Nanobody variants against an Oligohymenophorea dynein light chain

The nanobody covers a mostly helical surface of a dynein light chain from Oligohymenophorea, where charged side chains lie among tyrosines and isoleucines. All structures and effects on binding described here are computed rather than measured.

Target sequence: MNHEPEVKATDMEEDMIKRVKEIAINAVKEYKQEKQIAHYIKYEFDKIDGYGWNCIVGRNFGSHIIHQTKKYIFFKINELCLLLWKA

Starting nanobody: QWQLVESGGGLVQAGGSLRLSCTASGFTVSRHTMGWYRQTAGNEREWVAIIYTTGFAIYADSVKGRFTISRDNAKNTVYLQMNSLKPEDTAVYYCAADDYSDFPPKQYWGQGTPVTVSS

Here is the predicted structure of the unmutated complex.
């Protein structure tokens, strides 16, 4: 059973949130290492929405970032925290 | 060793339909992100449809509702069903597979299949 991503904070529109959730589900299915998951998600978003995306994946971290309008999301899959943004 | 061979391109009238095929060798299509891309003269190659290992698919806005990406794991083949074709869909269509075994990741490409949609 795949665990559904839980959005914690975002300024994205619903279509983009849907893409994030589905791409992240695919990422955690494909890879187990946090670095590989982050790289996969960043790579996919650069491909579909242009260069400049960044992704952090981990279990416990703080962050402070600057992002383009509507290009920020923080979400969780189980205990994994995922931060995705375009600067 | 990885090879992708596209087929099914051709000339079709606007409003028509066409199905592209991409047969893979050297790897299993269901274990990799697969995609269709297209390129017109003087422009960069652009994504059209992507199917992830989970079976989830996304589409570029310009083709959403008209194109469908799918795969047949028994034939190791990925398809692009193109309906309601428009002259703007005229391009060379490429199949690609994503390989995350190296860092940074690589894409493997077919040679392309041309599609011409006449008005």
């Amino acid at each position: 059973m795949n665990h559904e991503p839980e959005v914690k904070a975002t300024d994205m529109e619903e279509d983009m949130i849907k893409r994030v959730k589905e791409i992240a589900i695919n990422a955690v299915k494909e890879y187990k290492q946090e670095k590989q998951i982050a790289h996969y998600i960043k790579y996919e978003f650069d491909k579909i929405d242009g260069y400049g995306w960044n992704c952090i994946v981990g279990r416990n971290f703080g962050s402070h970032i600057i992002h383009q309008t509507k290009k920020y999301i923080f979400f969780k899959i189980n205990e994994l925290c995922l931060l995705l943004w375009k600067a | 060793q990885w090879q992708l061979v596209e087929s099914g391109g051709g000339l079709v009238q606007a409003g028509g339909s066409l199905r592209l095929s991409c047969t893979a060798s050297g790897f299993t299509v269901s274990r990799h992100t697969m995609g269709w891309y297209r390129q017109t003269a003087g422009n960069e190659r652009e994504w059209v449809a992507i199917i992830y290992t989970t079976g989830f698919a996304i589409y570029a806005d310009s083709v959403k509702g008209r194109f469908t990406i799918s795969r047949d794991n028994a034939k190791n083949t990925v398809y692009l069903q193109m309906n309601s074709l428009k002259p703007e869909d005229t391009a060379v269509y490429y199949c690609a597979a994503d390989d995350y075994s190296d860092f940074p990741p690589k894409q493997y490409w077919g040679q392309g299949t041309p599609v011409t949609v006449s008005s």

Numbering is sequential along each chain. In the starting design, the binder's CDR2 lies against target R19, E22, I23, N26, E44 and I48, while CDR3 meets target Y31, H39, Y40, Y43 and K47. Each variant is made from the running best, initially the starting design, and compared with it.

I58W enlarges a CDR2 residue that rests against target I48. Predicted binding is weaker. The tryptophan lies against target D15 and R19 instead, and binder framework residue Y37 loses its hydrogen bond to target K47. Trading a hydrophobic partner for charged ones probably accounts for the cost.

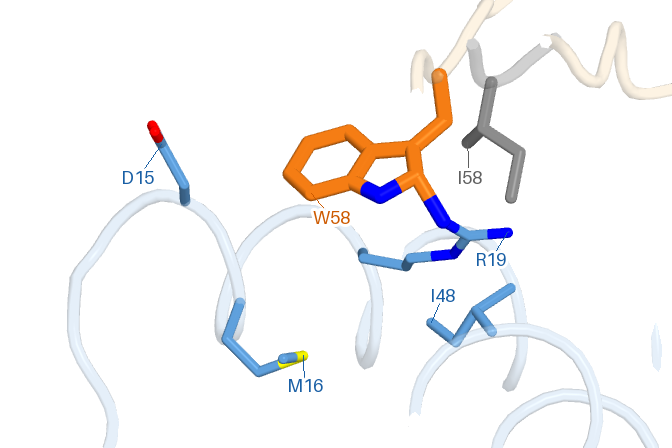
I58W is shown with target D15, R19 and I48, with the old side chain gray, the new one orange and the target's residues blue. Only one of the repeated predictions is pictured each time, with dashes for its possible hydrogen bonds; the discussion ignores those that don't recur across predictions.

I50F replaces a CDR2 isoleucine that only grazes target K47 and I48. Expected affinity is about the same, and the edit is not kept. The ring makes fuller contact with both residues, but binder Y37 loses its bond to K47 and binder D61 comes near the like-charged target D15, so gains and losses may cancel.

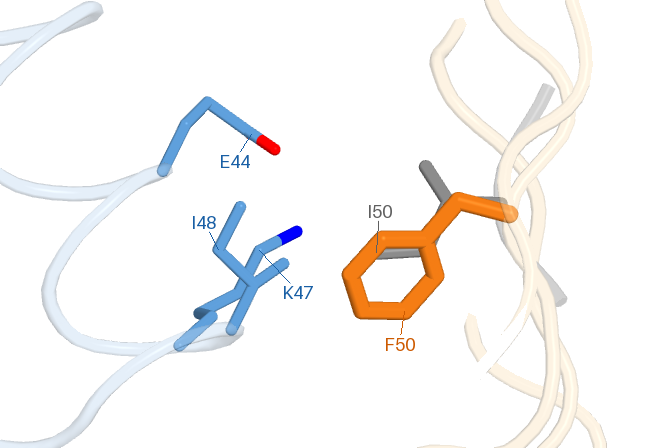
I50F is shown beside target E44, K47 and I48.

Y52Q changes the CDR2 tyrosine that sits against target I23 and N26 and hydrogen-bonds to E44. The edit is predicted to diminish binding greatly. The complex cannot be modelled reliably, so the new contacts are unknown, but a flexible amide is plausibly a poor substitute for the ring.

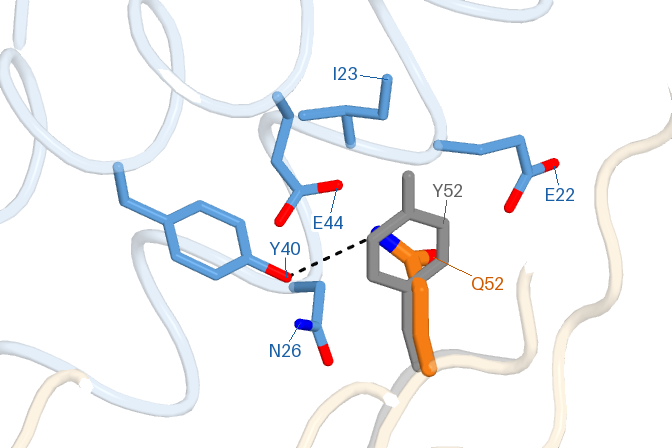
Y52Q is shown with target I23, N26 and E44.

Y52V puts a small hydrophobic residue in place of the same tyrosine, beside target I23, N26 and E44. This variant is expected to be a far weaker binder. Valine makes no lasting contact with the target, although binder I58 now reaches target I23. Both replacements suggest that the site needs the reach of tyrosine, with its ring for packing and its hydroxyl for hydrogen bonding.

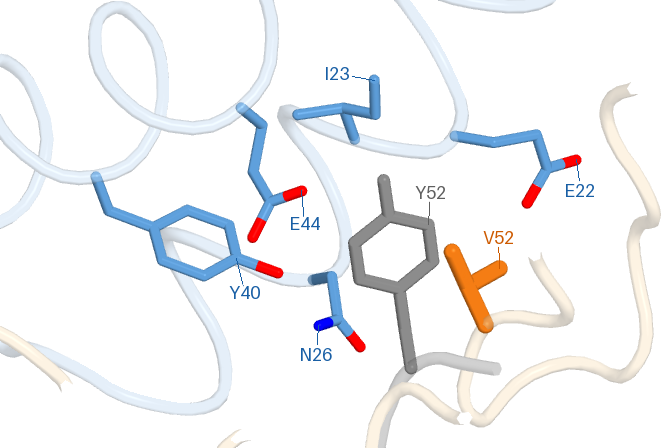
Y52V is shown with target I23, N26 and E44.

T54S removes a methyl group from a CDR2 residue that has no consistent target partner. Predicted binding is essentially unchanged. Serine forms a hydrogen bond to target E22, which may be worth little more than the bonds to water it replaces.

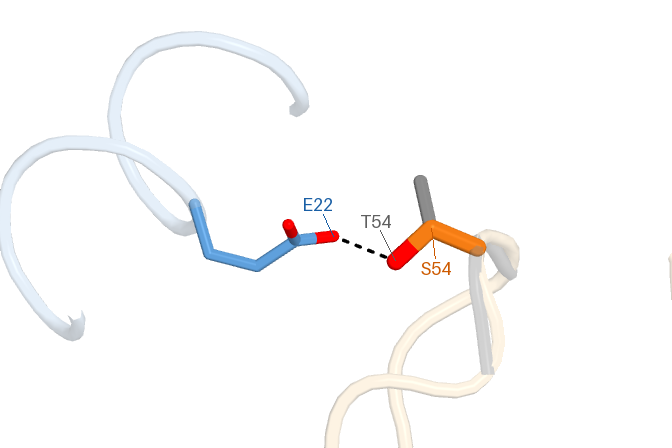
T54S is shown near target E22, with the old binder laid onto the new pose.

D98G removes a CDR3 carboxylate that forms a salt bridge with target K47 while lying near the like-charged E44. The edit is expected to reduce affinity. Glycine holds no contact with the target, and a new hydrogen bond from binder Q107 to K47 apparently does not make up for the salt bridge. Added loop flexibility may also contribute.

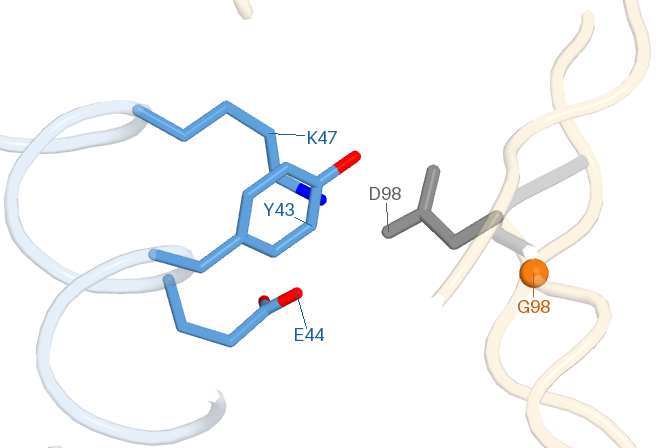
D98G is shown with target Y43, E44 and K47.

Y100R replaces a CDR3 tyrosine nestled among target Y31, Y40 and Y43. Predicted binding stays about level. Arginine keeps contact with Y31 and Y40, gives up Y43, reaches target E30 and hydrogen-bonds to Y40. Its long chain and flat, charged head seem able to stand in for the ring.

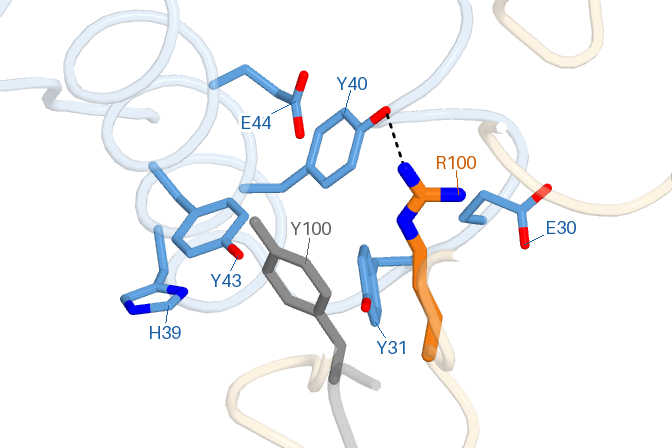
Y100R is shown among target E30, Y31, Y40 and Y43.

D98R reverses the charge of the aspartate that pairs with target K47 near E44. The variant is expected to be a weaker binder. Arginine forms a salt bridge with E44 but brings a positive charge close to K47, which loses its bond to binder Y37. Together with the glycine result, this suggests that pairing with K47 matters more than relieving repulsion from E44.

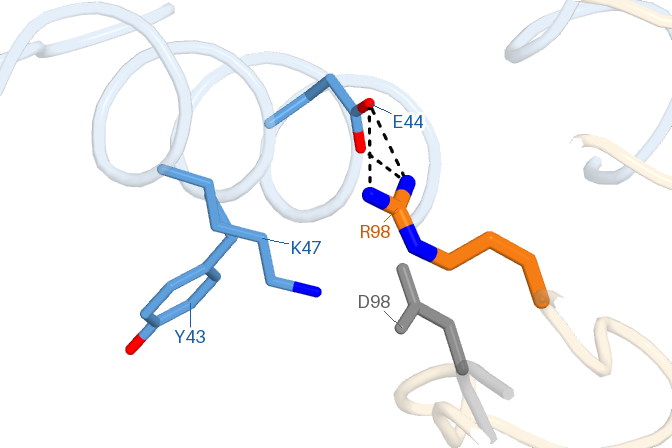
D98R is shown beside target Y43, E44 and K47.

T33D introduces a charge at a CDR1 position that lightly brushes target N26 and Y40. Expected affinity hardly moves. The aspartate hydrogen-bonds to Y40 but sits near target E44, where repulsion may offset the new bond.

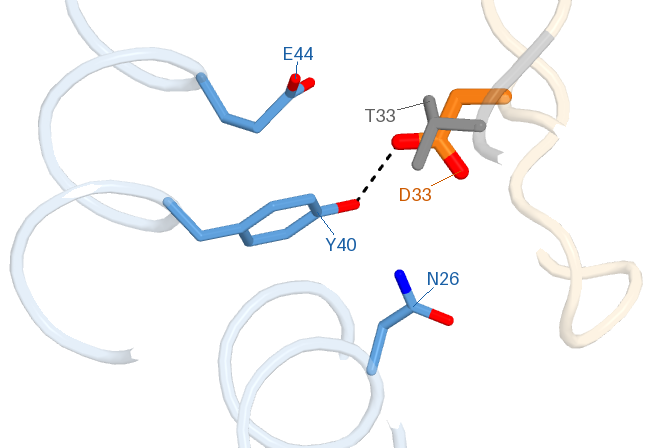
T33D is shown with target N26, Y40 and E44.

T54Q+D98W alters both the CDR2 threonine that lacks a consistent partner and the CDR3 aspartate paired with target K47. Predicted binding is far weaker. No dependable arrangement of the complex emerges. Loss of the carboxylate is a likely contributor, given the other edits at position 98, but the two effects cannot be separated.

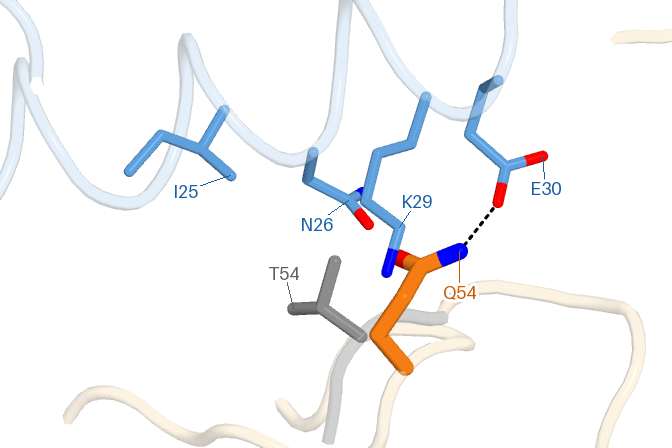
The T54Q edit of T54Q+D98W is shown with target I25, N26, K29 and E30.

D98E lengthens the acidic side chain that pairs with target K47. Predicted binding is much the same. Glutamate keeps the salt bridge, remains near target E44 and adds a hydrogen bond to target Y40. Negative charge appears to matter more here than exact length.

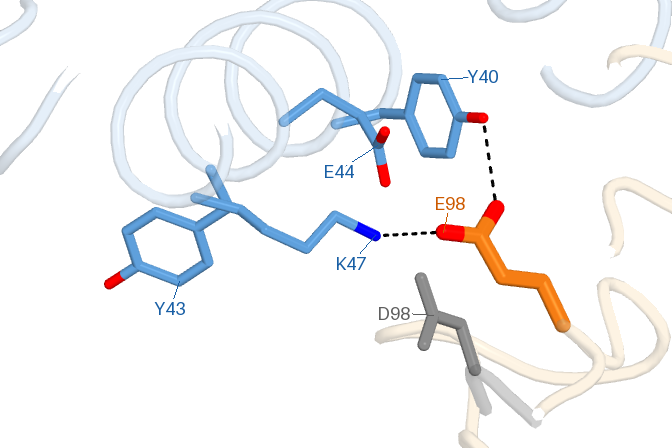
D98E is shown with target Y40, E44 and K47.

F56H changes a CDR2 ring that leans on target E22. The edit is predicted to diminish binding. Histidine only skims E22, and binder Y37 loses its bond to target K47, although binder D61 gains a salt bridge with target R19. The larger, less polar phenylalanine probably covers this part of the helix better.

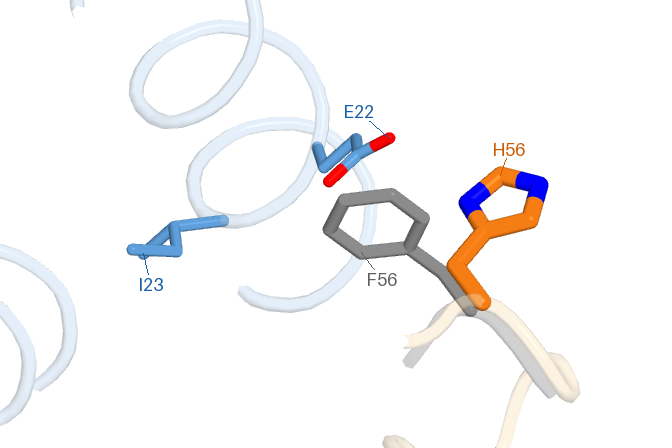
F56H is shown beside target E22 and I23.

P105M replaces a CDR3 proline that rests on target H39. Expected affinity is little changed, so the starting design is still the running best. Methionine reaches target Y43 and K47 and makes a backbone hydrogen bond to H39. These added contacts may be balanced by the loss of proline's rigidity.

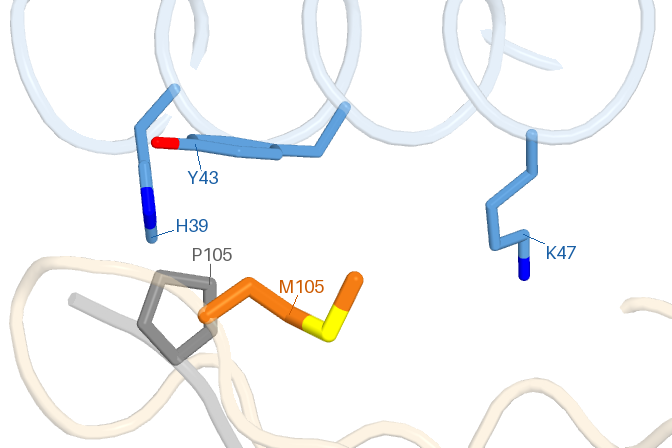
P105M is shown with target H39, Y43 and K47.

Y100H+F103E changes two CDR3 aromatics, the tyrosine among target Y31, Y40 and Y43 and the phenylalanine against target H39. Predicted binding is stronger, and this variant becomes the running best. Binder H100 contacts target E30, Y31 and Y40, while binder E103 lies along target Y31, Q36 and H39 and hydrogen-bonds to H39. Binder P104 also settles against target H39 and Y43, and binder P105 against target Y40. The loop as a whole seems to fit more closely, though neither edit can be credited alone.

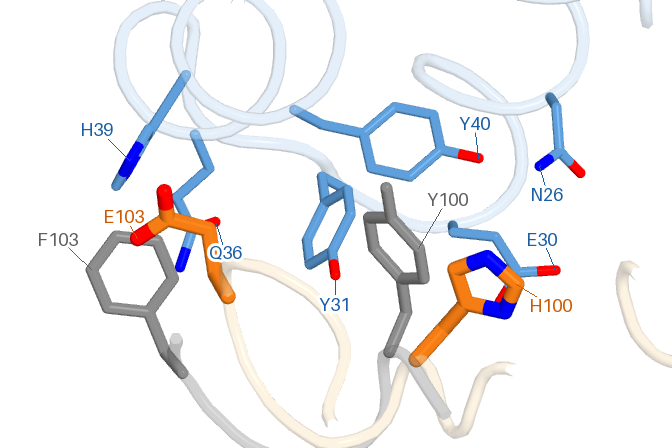
Y100H+F103E is shown with target E30, Y31, Q36, H39 and Y40, with the old binder laid onto the new pose.

T33V swaps a hydroxyl for a methyl in the CDR1 threonine, which in the running best hydrogen-bonds to target N26. The edit is expected to enhance affinity and is carried forward. Valine makes only glancing contact with target Y40, E44 and K47, but binder Y52 gains packing against target N26 and E44, and binder T53 gains a backbone hydrogen bond to N26. Hydrogen bonds from binder Y37, T53 and T54 to target K47, K29 and E22, respectively, are lost. The benefit may be indirect, arising from how the neighbouring CDR2 sits.

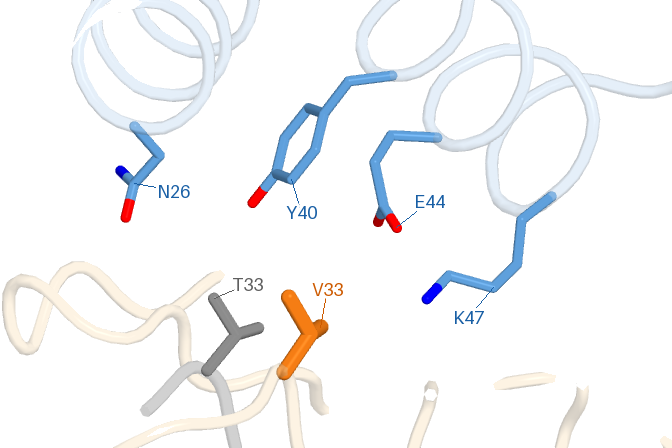
T33V is shown with target N26, Y40, E44 and K47.

T53P replaces a CDR2 threonine that hydrogen-bonds to target N26 through both backbone and side chain. The edit is predicted to boost binding and joins the running best. Proline scarcely meets target N26 and Y40, while binder V33 now presses on target E44 and binder S101 gains a backbone hydrogen bond to target Y31. Proline's own contacts do not explain the result; it may hold the loop in a favourable shape.

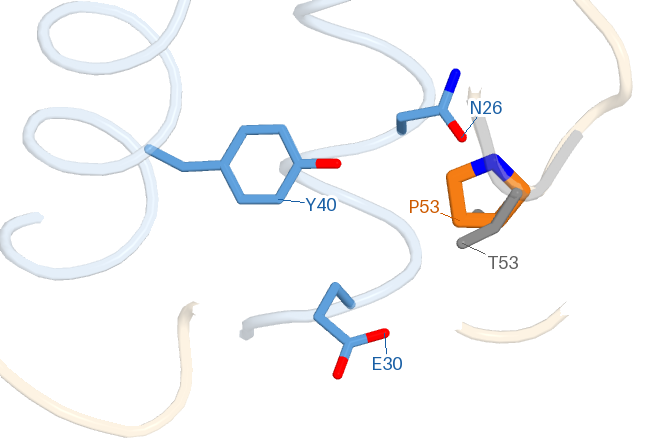
T53P is shown near target N26, E30 and Y40.

H100E changes the CDR3 histidine, which now lies among target Y31, Y40, Y43 and E44, hydrogen-bonding to E44 and, through its backbone, to Y31. The variant is expected to be a far weaker binder and is set aside. Glutamate keeps the backbone bond but ends up against the like-charged target E30. The binder shifts, its V33 and Y52 lose their packing on E44, and its T54 loses a backbone bond to target N26. Since tyrosine, arginine and histidine are all accommodated here, a negative charge near E30 and E44 is the likely problem.

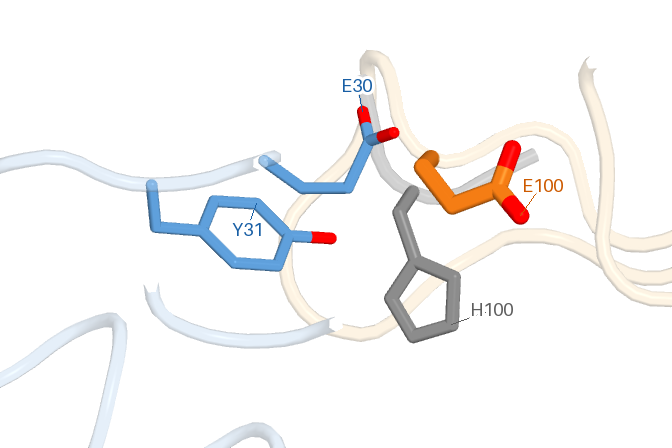
H100E is shown beside target E30 and Y31, with the old binder laid onto the new pose.

The best design overall is T33V+T53P+Y100H+F103E. Its predicted binding is far stronger than that of the starting design, and its interface is modelled with confidence.

Final nanobody: QWQLVESGGGLVQAGGSLRLSCTASGFTVSRHVMGWYRQTAGNEREWVAIIYPTGFAIYADSVKGRFTISRDNAKNTVYLQMNSLKPEDTAVYYCAADDHSDEPPKQYWGQGTPVTVSS

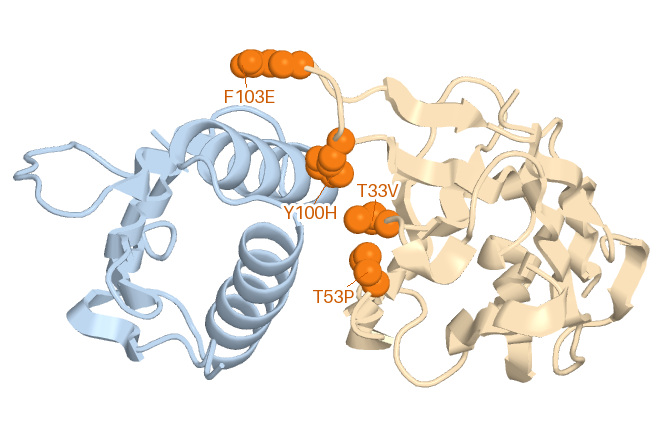
The final complex is shown with the target pale blue, the binder pale orange and the side chains that differ from the start as orange spheres.

Against this target, the predictions favour an interface carried by CDR2 and CDR3. In CDR2 they favour tyrosine at position 52, spanning target I23, N26 and E44, phenylalanine at 56 over target K18, R19 and E22, and isoleucine at 58 against target R19 and I48. Proline at 53 and valine at CDR1 position 33 appear to help by positioning these contacts. In CDR3 they favour an acidic residue at 98 to pair with target K47, and histidine at 100 among the target's tyrosines in combination with glutamate at 103 beside target H39.

The changes to avoid, on these predictions, are removing the ring at binder position 52, placing histidine at 56 or tryptophan at 58, dropping or reversing the charge at 98, and introducing glutamate at 100. Extra contacts alone, as seen with the single edits at 50, 54 and 105, are not expected to enhance affinity. The hydrogen bond from binder Y37 to target K47 is likewise a poor guide, since it disappears in variants with weaker, unchanged and stronger predicted binding.